# Fitting a minibinder to the helical face of a PIN domain protein

The surface this binder covers is mostly helical, with a nonpolar patch of leucine and valine bordered by polar side chains and short loops. It belongs to a PIN domain-containing protein from Comamonadaceae. All structures and binding effects here are computed estimates, and only experiments could confirm them.

Target sequence: MALIDLTLDTNVLLHCCNQIEIRHDSAVEFVTALLASLTNIAIDEGFDIDPAKNRSLIGSEYLSKLVPGTLPSSLISHLALTGRISIYKSSVNAQLAKKLNQLVTNKRDRTFVKVCSNSSGKVMVSHDFRDFSASKRKTLNNIFSIAILEADACTSQL

Starting binder, 65 residues: MSEFEKEYEELLEELQEVLEEYKKRGINVEPYESFVAHLVKAKKYSKSFLEFLKFLIEELKEELK

In silico complex, binder last:
């Protein structure tokens, strides 16, 4: 069964634009597969492709990090305009929020985890190996039932 | 060759022409060329992919203005 949706960390999109990055080719292959698939991108409530209207936390991350007129920005805009965005809450209960605060210090990364945990697909694609080390990915899987995958590992599920 | 595949090839040609103009302006186009290479290699022709190519080409042309 094909993946319904996935939460896409910004660094995968940035790697599509950085030819020196060791994971550049796998990021581009993943984006190519995503476009050809039926899989949606999971984003939190308040998302709008118009920066002036956007209240989504993930949307704000994309708007702040992606250069307009580049491949990653065009991808997000296209998915939004063609109805390929799934909307989920960016909150979890207090017990889970406390555990997450102890595991992941970066507020942005915590937002991605919370949205992913609320999503149908429960898959995040991320090339962040400092804030999402192998041990943290295993712990987050145990606590939140999410899989945090590299782009090459996720491509086969599309 | 199907009409879908013909349109796809025409869009790839158009994209290459736009990217050549970007190169003349000194803009790094390697991400787009890598993207095109992966797309051709994968042969994942789809309506959604064709629509994305059209969208991308129009955005790139607007940035040249």

The binder uses its second and third helices. F35, F49 and F52 gather around target L35, Y32 rests on target T70 and L71, and F55 lies along target S74, S77, H78 and L81. Target residues are always labelled as such; all others are the binder's. Each candidate is compared with the parent, the best design so far.

## The aromatic core and its rim

The first candidate combines F52Y and L60A, and predicted affinity is lower. F52 normally nests among target L35, L71, S74, L75 and H78, while L60 only grazes target G69. The variant cannot be placed reliably, so its contacts are unknown. A hydroxyl may be costly to bury among leucines, but L60A could also be responsible.

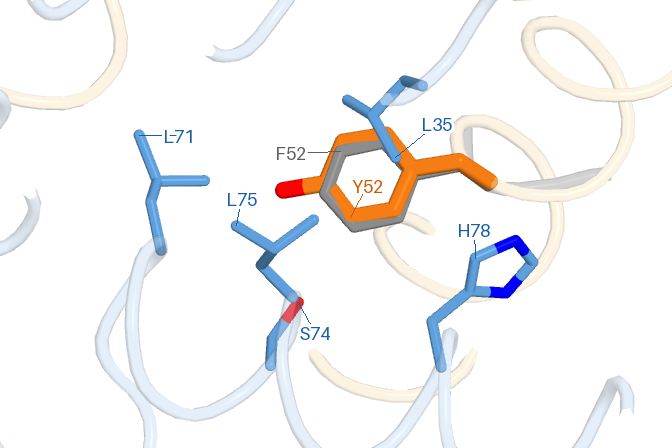
F52Y beside target L35, L71, S74, L75 and H78, with the old side chain gray, the new one orange and target residues blue. Each close-up shows one of several predicted models, with close polar atoms joined by dashes; the text goes by what most predictions agree on, which may be fewer bonds.

A37R, alone on helix 2, is expected to help and enters the parent. Neither side chain holds a steady target contact here, and E59 loses its packing on target S74, so the contacts do not explain the gain.

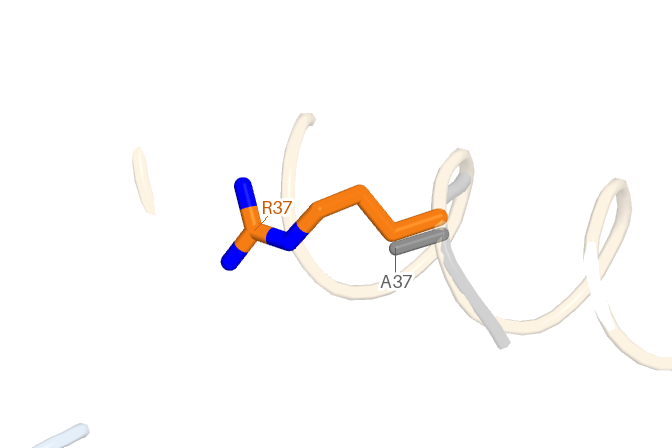
A37R, with no target residue near enough to draw.

Pairing E51T with E59Q gives a poorer predicted binder. In the parent, E51 brushes target H78 and E59 hydrogen-bonds to target S74; the variant has no trustworthy pose. Glutamine may accept that bond less strongly, or threonine, which branches close to the backbone, may unsettle helix 3.

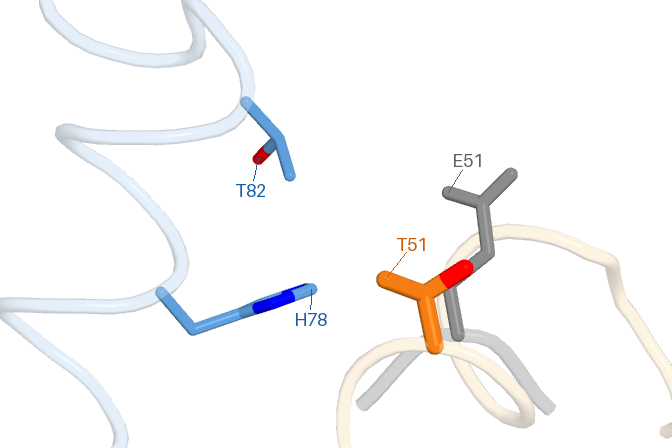
E51T near target H78 and T82.

## The loop into helix 3

With V40K, A42K and S48A, predicted affinity is higher, and all three carry forward. Position 40 stays off the interface, K42 just reaches target E29, and A48 keeps serine's light contacts while adding one with target A36. S46 now packs on target A36 and bonds to its backbone, although F35 loses its packing on target L35. The loop may sit more snugly, but no single edit can claim the credit.

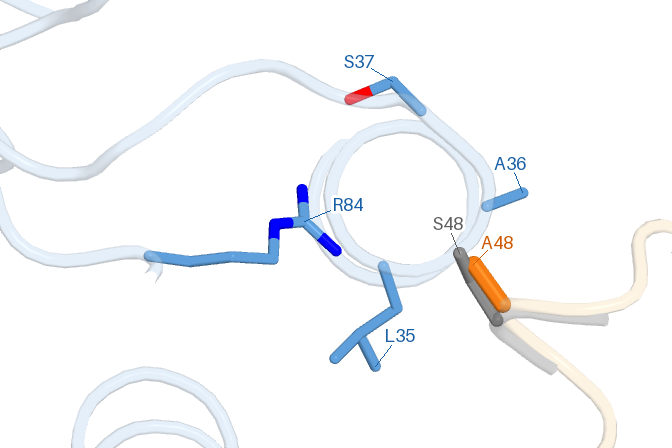
S48A near target L35, A36, S37 and R84.

## Along the two contact helices

The combination of P31G, E51A and L60N is expected to hurt. Proline's packing on target C17 fades to a light touch, position 51 still skims target H78, and position 60 has no steady partner before or after. Y32 trades a bond to the backbone of target L71 for one to target S74, S46 loses its backbone bond, and F35 and H38 gain packing. These mixed changes point to no clear cause.

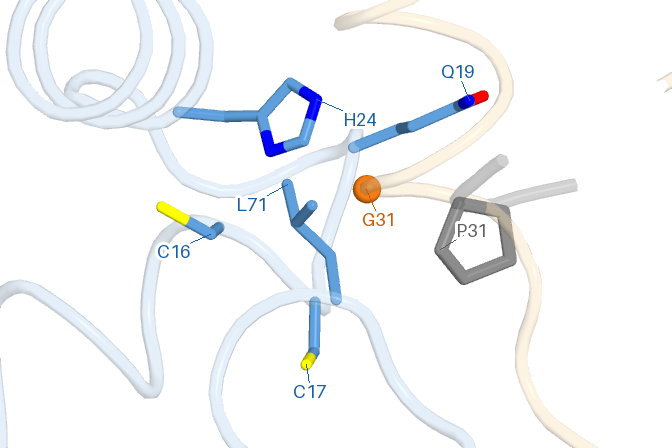
P31G near target C16, C17, Q19, H24 and L71.

Y32F, H38N and E59I together make a far poorer predicted binder, with no dependable pose. The parent's Y32 bonds to the backbone of target G69 and L71, H38 to target E29, and E59 to target S74. Disturbing all these polar links at once may be too much, though the edits cannot be judged separately.

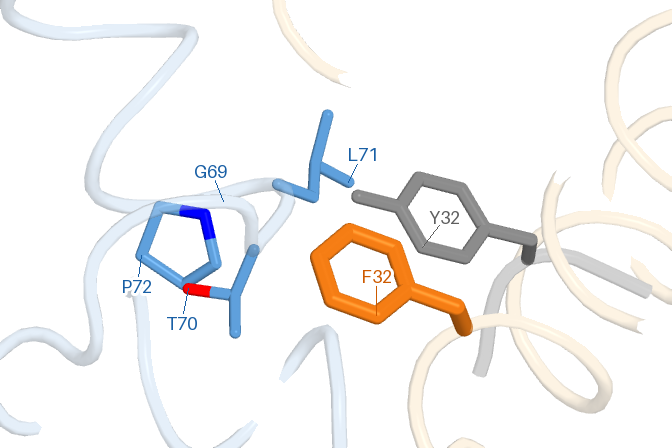
Y32F beside target G69, T70, L71 and P72.

For A48V with F55M, predicted affinity is also much lower, and the placement is again uncertain. A48 sits lightly against target L35, A36 and their neighbors, where valine may be too bulky. F55 spreads its ring over target S74, S77, H78 and L81, a broad contact that flexible methionine may not reproduce.

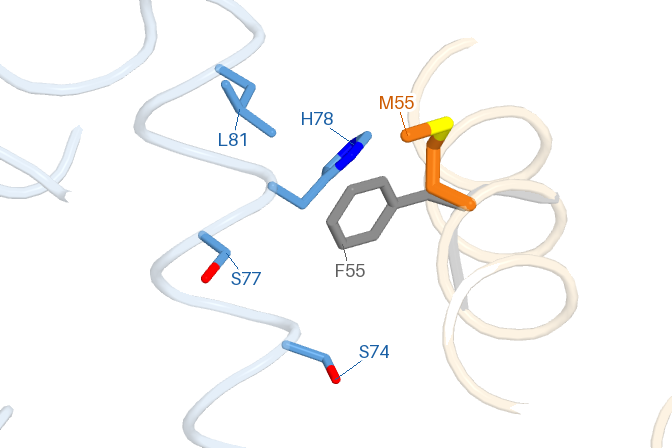
F55M beside target S74, S77, H78 and L81, with the variant laid onto the parent's pose.

## The contact with target A36

S46M plus A48K is expected to hurt. Methionine gives up serine's packing and backbone hydrogen bond at target A36. K48 and Y45 now pack on that residue, and F35 regains target L35, but the extra contact apparently does not compensate. This corner may suit short side chains better.

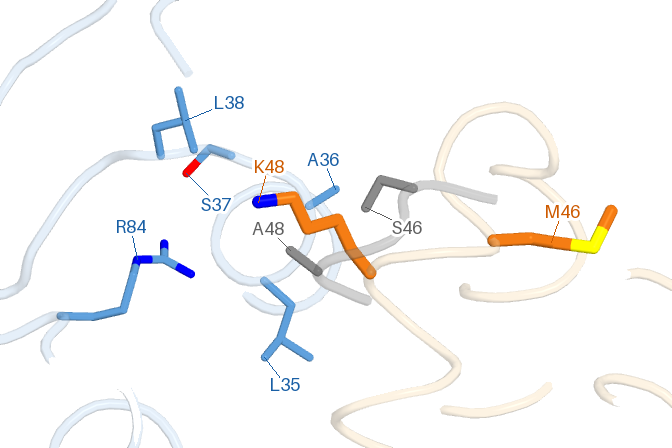
A48K and S46M near target L35, A36, S37, L38 and R84.

## The polar edges

The next candidate carries E30M, R37G and E59M, and its predicted affinity is lower. M30 still packs on target Q19 but loses a backbone hydrogen bond to it. R37, which bonds to target Q19 in this parent, gives way to a glycine with no steady contact. M59 touches target S74 without glutamate's bond. Y32 gains a bond to the backbone of target T70, while F52 slips off target L75. Lost polar contacts are a plausible cause, as is glycine loosening helix 2.

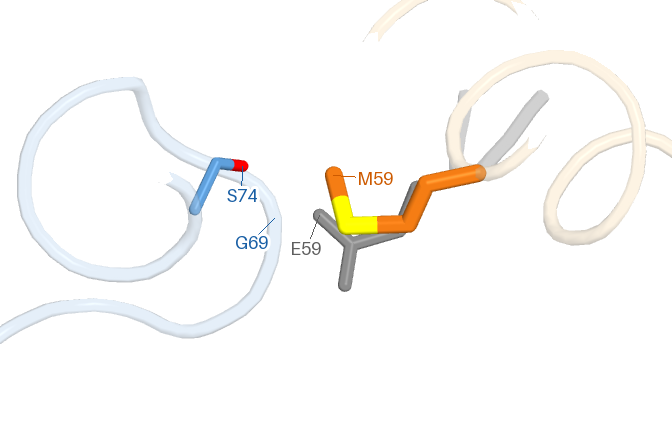
E59M near target G69 and S74.

P31G and E51A, this time without L60N, yield a better predicted binder and join the parent. G31 touches target C17 more lightly than proline does, and A51 skims target H78 much as glutamate does, so the contacts offer no explanation. The comparison does single out L60N as the liability in the earlier trio.

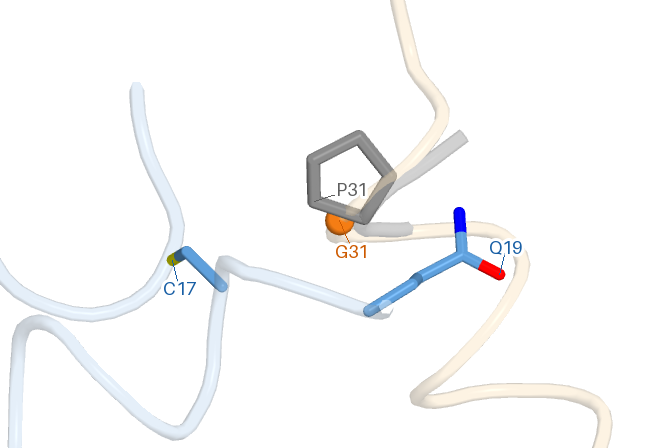
P31G near target C17 and Q19.

With H38V and L56I, predicted affinity is higher, and both are kept. Valine packs on target E29 and T32, giving up histidine's bond to target E29 and its contact with target V28. I56 grazes target S74 but no longer target L71. Nearby, E30 gains packing and a backbone bond at target Q19, R37 loses its bond there, and Y32 switches its bond from target L71 to target S74. A compact residue at 38 may let helix 2 settle differently, though L56I could contribute.

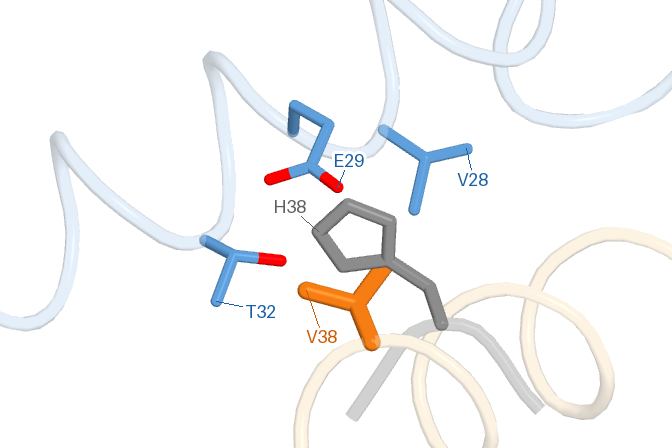
H38V beside target V28, E29 and T32.

## The flanks of the core

A51L, I56L and L60P leave predicted affinity about the same, so the parent stays. Positions 51 and 56 still only brush target H78 and S74, and proline drops a faint contact with target G69. I27 and Y32 pick up target G69 and N28 bonds to the backbone of target C17, while S34 loses its bond to target Q19. Gains and losses may cancel.

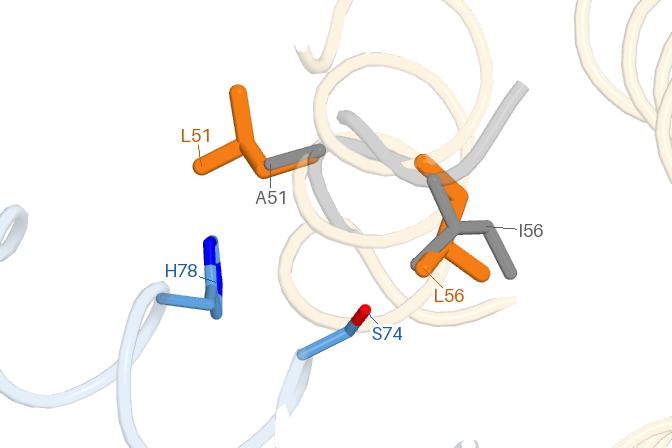
A51L and I56L near target S74 and H78.

Three leucines, R37L, V38L and A48L, are expected to hurt greatly. L37 loses arginine's light touch on target Q19, L38 keeps valine's partners, and L48 presses on target A36. S34 again loses its bond to target Q19. These modest shifts hardly explain so large a drop, but crowding at 48 would fit the candidates with valine and lysine there.

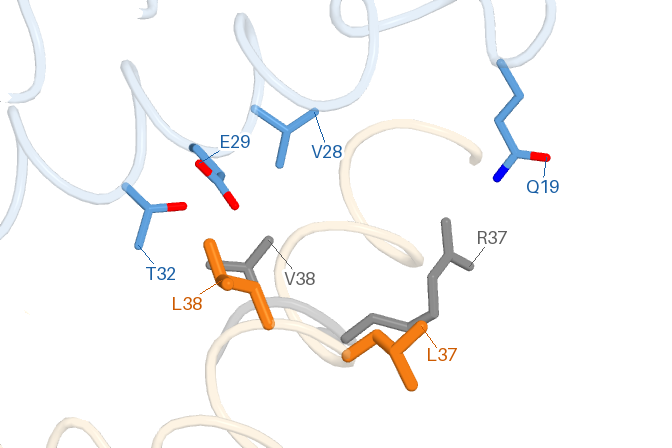
V38L and R37L near target Q19, V28, E29 and T32.

## Around the target's G69 loop

Y32F on its own leaves predicted affinity essentially unchanged and is not adopted. Phenylalanine keeps the packing on target T70 and L71 and loses the hydrogen bond to target S74. In this parent, the ring appears sufficient without the hydroxyl.

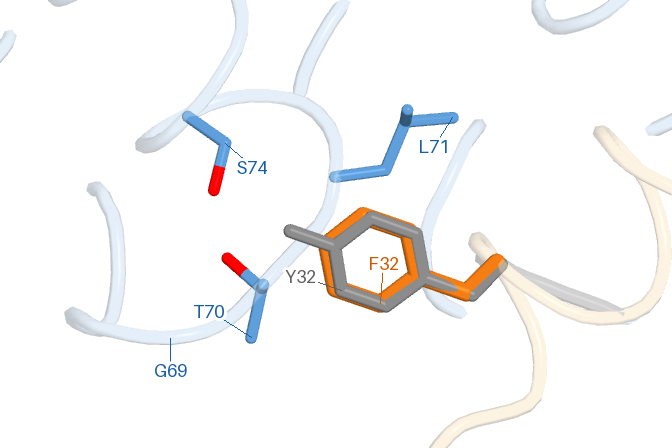
Y32F beside target G69, T70, L71 and S74.

Y22M, Y45N and E63L produce a better predicted binder, which becomes the parent. None of the old side chains has a steady target contact. Now M22 and L63 lightly touch target G69 and L60 packs on it, while N45 stays clear. Glycine leaves the backbone exposed, so nonpolar side chains may close around it, although the edits' separate effects are unknown.

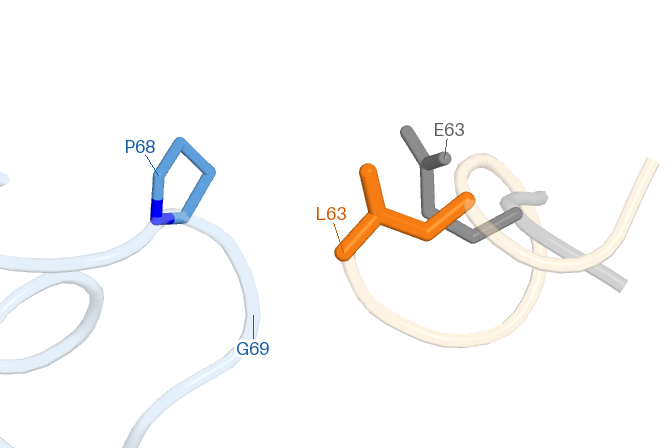
E63L near target P68 and G69.

With Y8F, I27F and K43R, predicted affinity is about level, and the parent is retained. None of these positions contacts the target steadily before or after. N28 gains a bond to the backbone of target C17, without evident benefit.

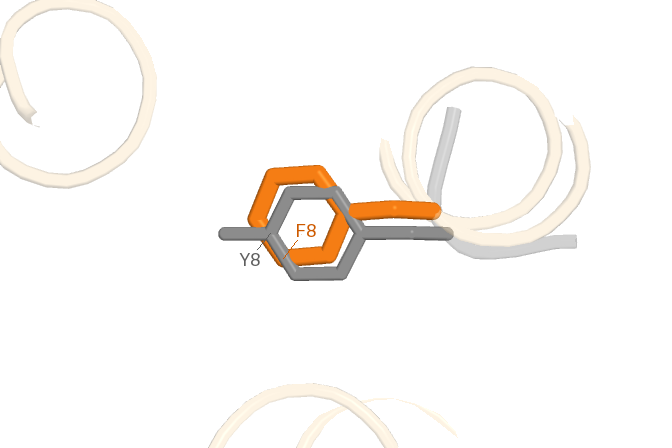
Y8F, with no target residue close enough to show.

## The interface as a whole

The best design carries Y22M, P31G, A37R, H38V, V40K, A42K, Y45N, S48A, E51A, L56I and E63L. It is a far better predicted binder than the start, with a confidently modelled interface.

Its sequence: MSEFEKEYEELLEELQEVLEEMKKRGINVEGYESFVRVLKKKKKNSKAFLAFLKFIIEELKELLK

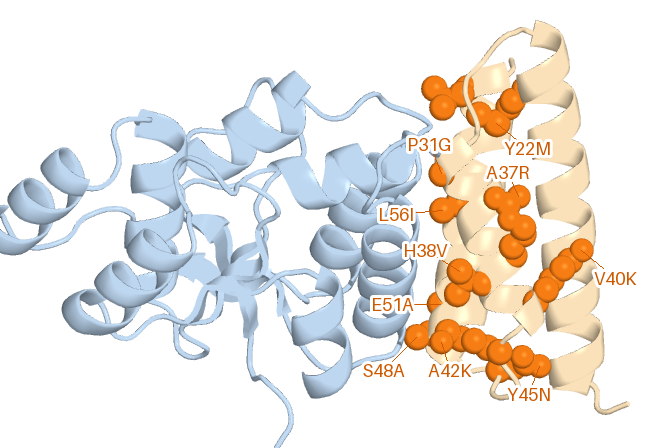
The whole final complex, with the target pale blue, the binder pale orange and side chains that differ from the start as orange spheres.

The predictions favor an aromatic core: F35, F49 and F52 around target L35, F55 along target S74 to L81, and a tyrosine or phenylalanine at 32 against target T70 and L71. At the edges, they favor E30 and S34 hydrogen-bonding to target Q19, with S34 also reaching target H24. Compact V38 over target E29 and T32, a small alanine at 48 and nonpolar side chains around target G69 complete the fit. Arginine at 37 is also favored, for reasons the contacts leave unclear.

The predictions argue against asparagine at 60. They also discourage larger residues at 48 and replacing S46, F52, F55 or E59, though those warnings all come from candidates with several edits.